An antibody Fv against a Flavobacterium Arm DNA-binding domain

The starting design was an antibody Fv that sat across several loops and a short helix of an Arm DNA-binding domain-containing protein from Flavobacterium. Nothing was measured in a lab: the structures and effects were all computed.

Target: MKAKVNLHFYAKSTKANAKGQFPIYVRLTVDGNRTEFSTKKFIEPSRWSSEASKVKGTTEEARSINSYLDVIKSS

Starting design: VH: QVQLQQSGPELVRPGASVKMSCKASGYTFTDAVMHWVKQRPGQALEWIGMIFPDDGETTLNQKFRGKATLNVDKSSNTAYMQLSSLTSEDSAVYYCAREKSLRSYWGQGTTLTVSS VL: DIQMTQSPASLSASVGETVTITCRASENIDLRVTWYQQKQGKSPQLLVYNANRLAEGVPSRFSGSGSGTQFSLKINSLQPEDFGGYFCQHARTSVRTFGGGTKLEVK

Modelled complex:
């Protein structure tokens, strides 16, 4: 029997910084138990794809952040 | 200060295409997203889509797929929208709006009249 | 698509009154609502972003509140320049949707 592990990345509008950028958070669910923590990465709200749970586009910033999220996901 | 200067009014026939412009100044053009919005007389605002000038990434309202095409020219700090296959329902004021960190600044609007 | 239901569609009020305009989202949008003012013949202007943050230069008599699915724009002590159109918009997903608008008229 495998533990059910689910990772979800989201932009947290309630923690927007003074500039109005959103921090990217990780929600980790293990067998229905939830915890969350900040990646300490901030993103322009329009750049975040809530549908794909990643940064939109192909800029160096987008690739860098998405690569970092992939590393977290494979941990 | 952010300024968006839109192209002048257009009077066109049904079935034609039109290309309107939005020239940006007062900020780094590639640092913000550009939205396009339609407003028919006396009606609500309708979101057409957005384009990121730095990489050309676009998102369109499904209603405007096949109708609107968004482009930018980074060398002139100008966003463009082309509307094709025009009908009287396309008669409206069209706005561009620059957004960064949820803050927006709007152009003055371009009036399009489609008349036979 | 997320629908934004704005009410009332029109509202009559006098200078000095306090009014409230509401928007309801068809699903949870957290704080991702924006409020605009549009005076007749003019382009929209930003009032409030992220539900409750005033845009630069907006008088403090304007305030936004709400989260999740219900949001309000409140205007304390109306001034003559406050009459006109008001719109909400969600920014929760890539596709944006405006509310139907509220026309605020002098009584």
């Amino acid at each position: 029997m495998k533990a059910k592990v689910n990772l979800h990345f989201y932009a947290k509008s309630t923690k927007a910084n003074a500039k109005g950028q959103f921090p990217i958070y990780v929600r980790l669910t293990v067998d229905g138990n939830r915890t969350e923590f900040s990646t300490k990465k901030f993103i322009e709200p329009s750049r975040w794809s809530s549908e794909a749970s990643k940064v939109k586009g192909t800029t160096e910033e987008a690739r860098s952040i998405n690569s970092y999220l992939d590393v977290i996901k494979s941990s | 200060q952010v300024q968006l200067q839109q192209s002048g009014p257009e009077l066109v026939r049904p079935g034609a295409s039109v290309k309107m412009s939005c020239k940006a100044s007062g900020y780094t053009f590639t640092d913000a997203v550009m939205h396009w919005v339609k407003q028919r007389p006396g009606q609500a605002l309708e979101w057409i889509g957005m384009i990121f000038p730095d990489d050309g990434e676009t998102t369109l309202n499904q209603k405007f797929r096949g109708k609107a095409t968004l482009n930018v020219d980074k060398s002139s700090n100008t966003a463009y929208m082309q509307l094709s296959s025009l009908t009287s329902e396309d008669s409206a004021v069209y706005y561009c709006a620059r957004e960064k960190s949820l803050r927006s600044y709007w152009g003055q609007g371009t009036t399009l009249t489609v008349s036979s | 698509d997320i629908q934004m239901t704005q009410s009332p569609a029109s509202l009559s009020a006098s200078v000095g009154e306090t009014v409230t305009i509401t928007c309801r989202a068809s699903e949870n949008i957290d704080l991702r609502v924006t409020w605009y003012q549009q005076k007749q013949g003019k382009s929209p202007q930003l009032l409030v972003y992220n539900a409750n943050r005033l845009a630069e230069g907006v008088p403090s008599r304007f305030s936004g509140s709400g989260s999740g699915t219900q949001f309000s724009l409140k205007i304390n002590s109306l001034q003559p320049e406050d009459f006109g159109g008001y719109f909400c918009q969600h920014a929760r997903t890539s596709v944006r949707t405006f509310g139907g608008g509220t026309k605020l008229e002098v009584k």

Numbering runs sequentially along each chain. Binder residues are marked heavy or light, and all others are the target's. The heavy CDR-H2 loop met Arg47, Thr58 and Thr59, while CDR-H3 lay against Lys19, Phe22, Glu44 and Pro45. The light chain reached Ser13 through Asn17 with CDR-L1 and CDR-L2, and Ser50, Glu51 and Lys56 with CDR-L3. Each round was compared with the best design so far, the working design.

Round 1. The first replacements were heavy S101D and light D30Q. Heavy Ser101 had hydrogen-bonded to Glu44 and the Lys19 backbone, while light Asp30 grazed Ser13. The pair was predicted to diminish binding sharply. No reliable pose emerged, perhaps because the new aspartate repelled Glu44.

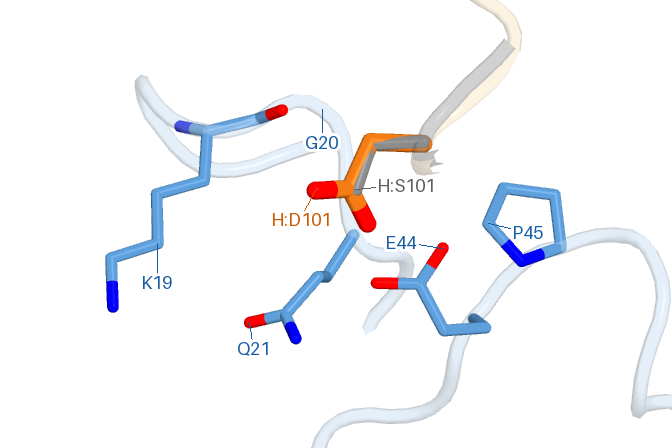
Heavy S101D overlaid on the earlier pose near Lys19 and Glu44, with the old side chain gray, the new orange and target residues blue. The close-ups each come from a single predicted structure, whose polar contacts are dashed; the text counts only contacts that most of the models share.

Round 2. Heavy F52K replaced a ring resting on Ser46 and Arg47, and heavy T59V a residue that brushed Lys56. Together they were expected to hurt badly. The model could not place the antibody with confidence; lysine plausibly packed poorly and put positive charge beside Arg47.

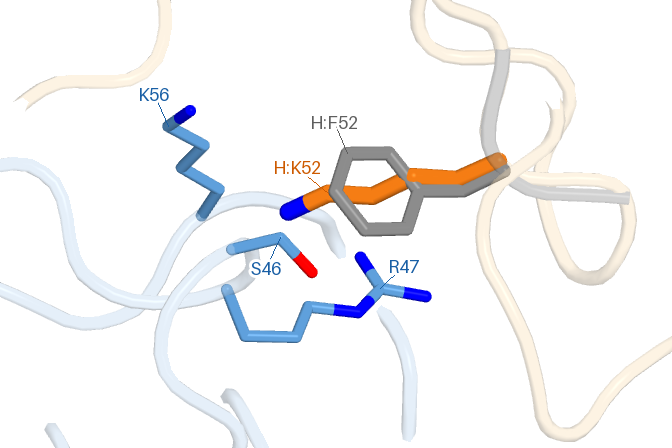
Heavy F52K overlaid on the earlier pose near Ser46 and Arg47.

Round 3. Heavy D54L and D55G removed two salt bridges to Arg47. Heavy Asp55 had also bonded to the Thr58 backbone and leaned on Thr59. A steep loss of binding was predicted, with no dependable pose. Losing both acids at once may have left Arg47 without a partner.

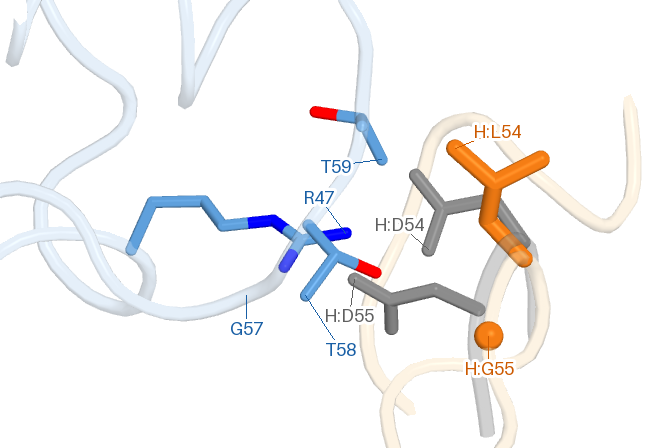
Heavy D54L and D55G overlaid on the earlier pose near Arg47 and Thr58.

Round 4. Heavy E99Q altered a residue at the edge of Ser46, and heavy S101K replaced the serine bonded to Lys19 and Glu44. This was expected to hurt severely, and the pose became uncertain. Both charges had now fared poorly at heavy 101, hinting at limited room, though neither was tested alone.

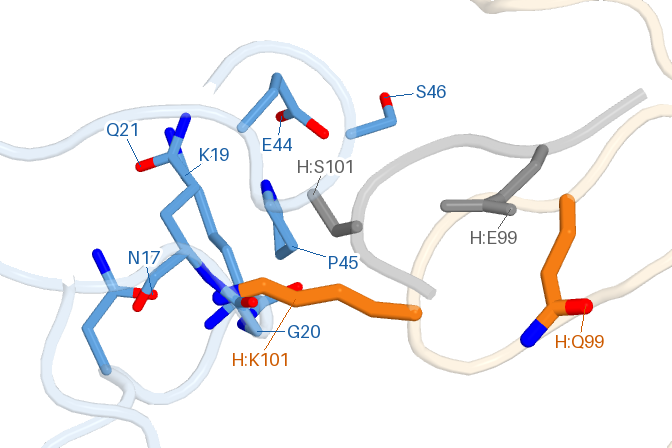
Heavy S101K and E99Q overlaid on the earlier pose near Lys19, Glu44 and Ser46.

Round 5. Heavy K100R changed Glu44's salt-bridge partner, and heavy L102A shortened the leucine lying on Phe22 and Pro45. Predicted binding diminished greatly. No convincing complex formed, possibly because alanine covered too little of that hydrophobic patch.

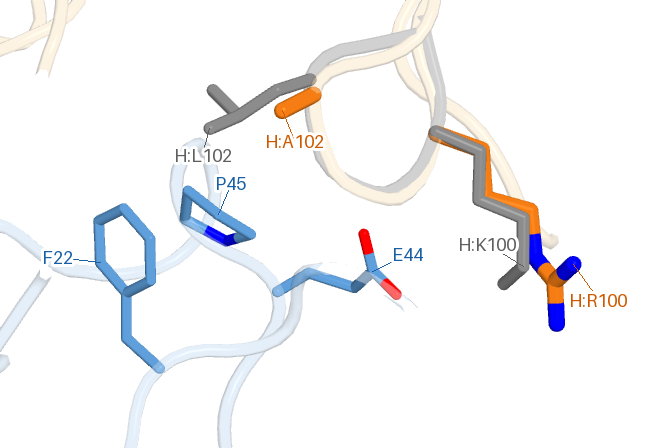
Heavy L102A and K100R overlaid on the earlier pose near Phe22, Glu44 and Pro45.

Round 6. Heavy E57D shortened an acid that skimmed Gly57, and heavy S101G removed the side chain bonded to Lys19 and Glu44. The pair was predicted to boost binding, and both entered the working design. Heavy Asp57 settled against Gly57, while heavy Gly101 kept only a backbone hydrogen bond to Glu44. Glycine may have eased a tight fit, although either replacement could have supplied the gain.

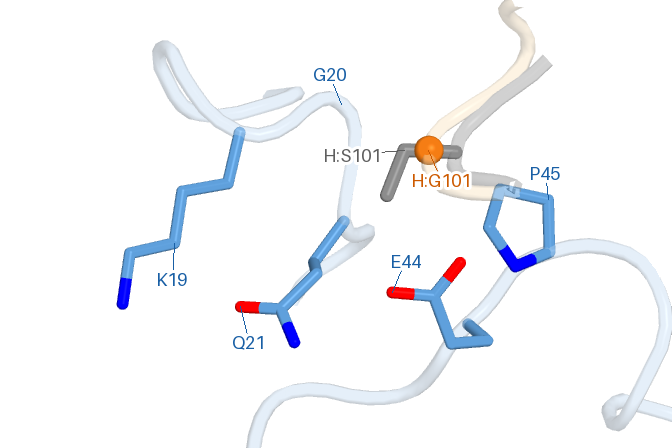
Heavy S101G near Lys19, Gly20 and Glu44.

Round 7. Heavy L102Y enlarged the residue on Phe22 and Pro45. Light S94N replaced a serine hydrogen-bonded to Lys56 and, through its backbone, to Glu51. The combination was expected to hurt and was dropped. The tyrosine kept Pro45 but lost Phe22, and the asparagine moved to Ser46. Heavy Asp55 lost its contacts, and new bonds from heavy Asp54 to Thr58 and light Asp30 to Ser13 apparently did not compensate.

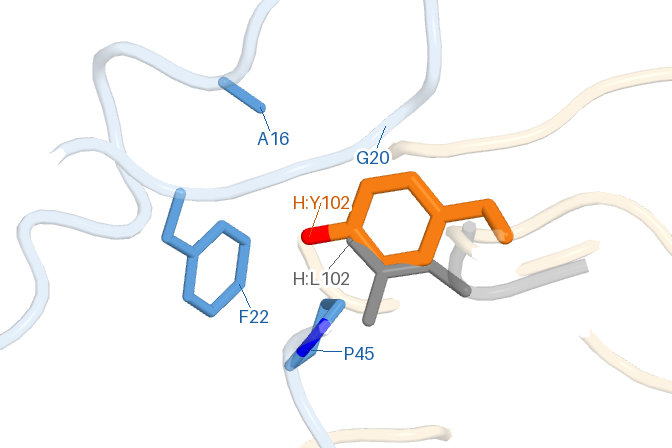
Heavy L102Y near Phe22 and Pro45.

Round 8. Light R53F replaced an arginine bonded to the backbone of Ala16 and Asn17, and light T93R a threonine resting on Glu51. These were predicted to diminish binding substantially, leaving no trustworthy pose. Phenylalanine's ring cannot donate those hydrogen bonds, which may have contributed.

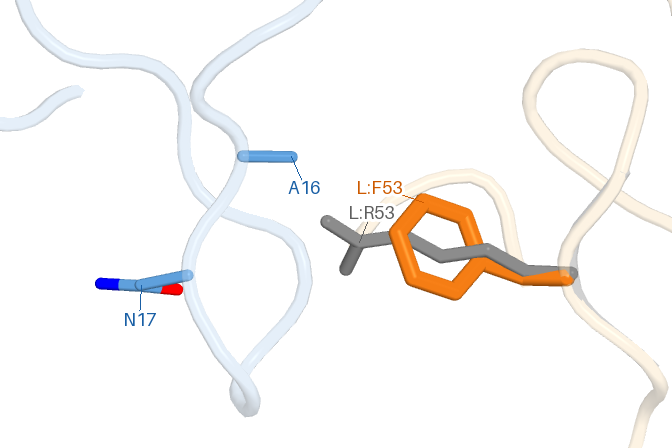
Light R53F overlaid on the earlier pose near Ala16 and Asn17.

Round 9. Heavy F52N took the ring off Ser46 and Arg47, while heavy G101D added an acid where the backbone bonded to Glu44. Considerable harm was expected, and the antibody found no settled position. Lost packing or crowding beside Glu44 could have been responsible.

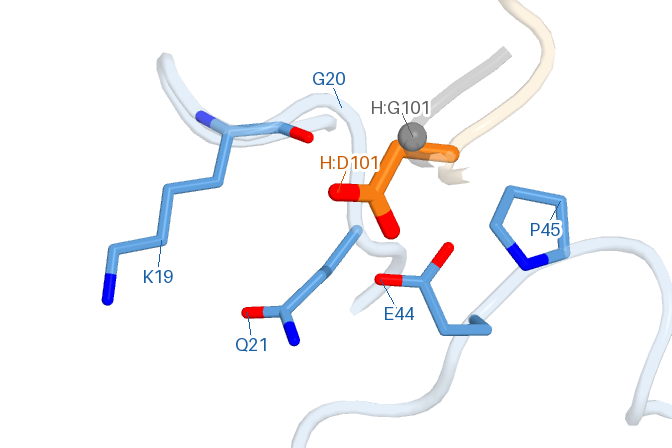
Heavy G101D overlaid on the earlier pose near Gly20 and Glu44.

Round 10. Heavy D54S replaced an aspartate that paired with Arg47 and touched Thr59, and heavy E99N the glutamate bordering Ser46. The prediction was for greatly diminished binding, without a credible pose. Serine may have covered Thr59 poorly, or heavy Glu99, also replaced in round 4, mattered more than its faint contact suggested.

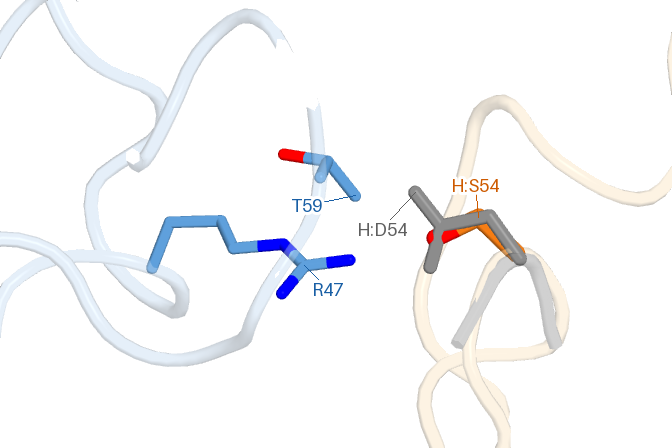
Heavy D54S overlaid on the earlier pose near Arg47 and Thr59.

Round 11. Heavy F52I put a branched side chain in place of the ring on Ser46 and Arg47, and light D30Y changed the aspartate grazing Ser13. This pairing was expected to hurt a great deal. The pose was unresolved, but hydrophobicity alone may not substitute for a flat ring against arginine.

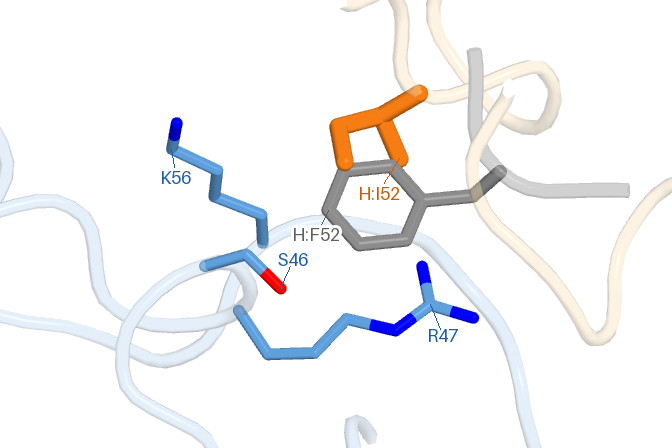
Heavy F52I near Ser46 and Arg47.

Round 12. Heavy D54L replaced the acid contacting Arg47 and Thr59, and light S94D the serine bonded to Glu51 and Lys56. Predicted binding was boosted, and both were carried forward. Light Asp94 formed a salt bridge with Lys56, despite the like charge of nearby Glu51. Heavy Leu54 and Phe52 lay on Thr59, and heavy Val33 took over Ser46. Heavy Asp57 replaced heavy Asp55 as Arg47's partner, so unlike in round 3, that arginine still had an acid. This and the Lys56 bridge plausibly explained the gain.

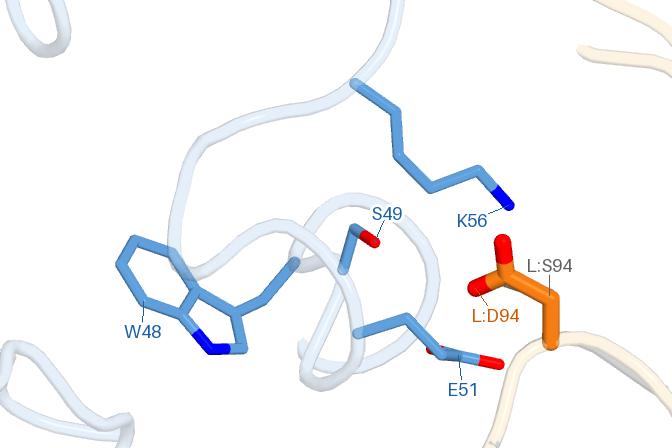
Light S94D near Glu51 and Lys56.

Round 13. Heavy L54F and L102Y swapped two leucines for rings, one on Thr59 and the other on Gly20, Phe22 and Pro45. They were expected to hurt markedly. No firm pose remained, and the rings may have been too bulky.

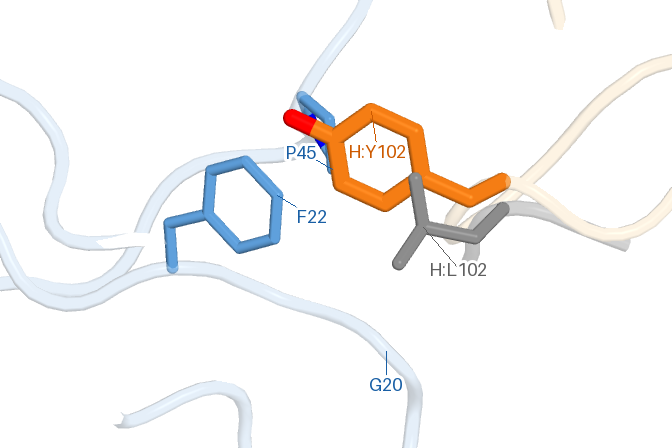
Heavy L102Y overlaid on the earlier pose near Gly20, Phe22 and Pro45.

Round 14. Heavy D55E lengthened the acid contacting Thr58 and Thr59, and light R53Y replaced the arginine holding Ala16 and Asn17. Binding was predicted to diminish steeply. The pose shifted: heavy Glu55 took Arg47 from heavy Asp57, the packing on Thr59 vanished, and light Tyr53 merely brushed Thr14. The new salt bridge apparently could not offset these losses.

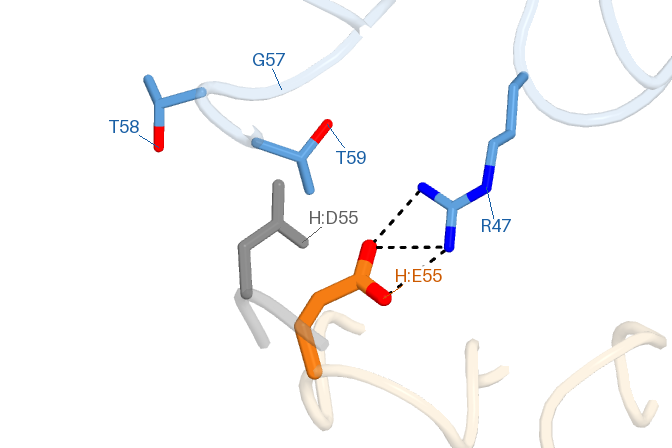
Heavy D55E near Arg47, Thr58 and Thr59.

Round 15. Light L31I reshaped the leucine on Ser13 and Thr14, and light N50K replaced an asparagine bonded to the Ser13 backbone. The expected harm was large, with no reliable pose. That target loop may require a close fit, though the contacts did not settle the cause.

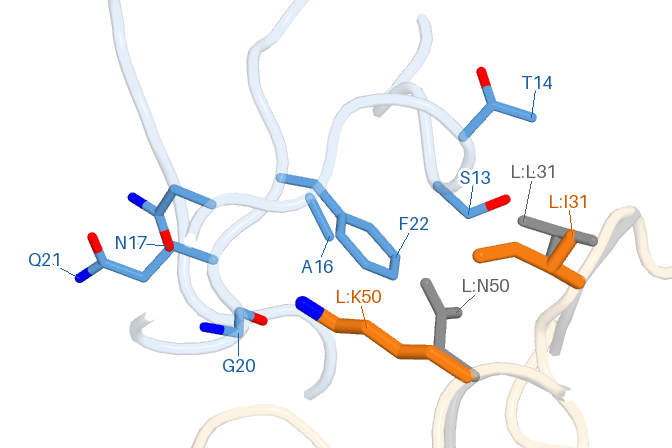
Light N50K and L31I overlaid on the earlier pose near Ser13 and Thr14.

The best design came from round 12 and carried heavy D54L, E57D and S101G with light S94D. It was predicted to bind far better than the start, with moderate confidence in its interface.

Final design: VH: QVQLQQSGPELVRPGASVKMSCKASGYTFTDAVMHWVKQRPGQALEWIGMIFPLDGDTTLNQKFRGKATLNVDKSSNTAYMQLSSLTSEDSAVYYCAREKGLRSYWGQGTTLTVSS VL: DIQMTQSPASLSASVGETVTITCRASENIDLRVTWYQQKQGKSPQLLVYNANRLAEGVPSRFSGSGSGTQFSLKINSLQPEDFGGYFCQHARTDVRTFGGGTKLEVK

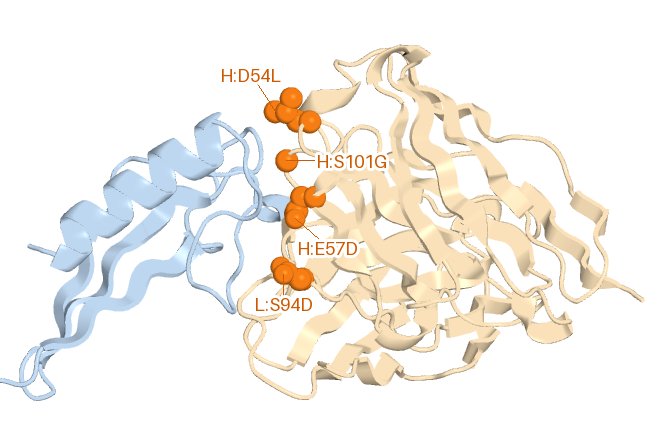
The final complex, with the target pale blue, the binder pale orange and side chains differing from the start as orange spheres.

Because replacements came in pairs, the lessons for single positions remain inferences. Around Arg47 and Thr59, the predictions favored a ring at heavy 52, leucine at heavy 54 and short acids at heavy 55 and 57. They favored glycine at heavy 101 beside Glu44, and leucine at heavy 102 on Phe22 and Pro45. The best design also kept light Leu31 packed on Ser13 and Thr14, used light Asn50 and Arg53 to bond to that loop's backbone, and set light Asp94 against Lys56. The predictions argued against charged side chains at heavy 101, alanine or tyrosine at heavy 102, rings at light 53, and leaving Arg47 without an acid.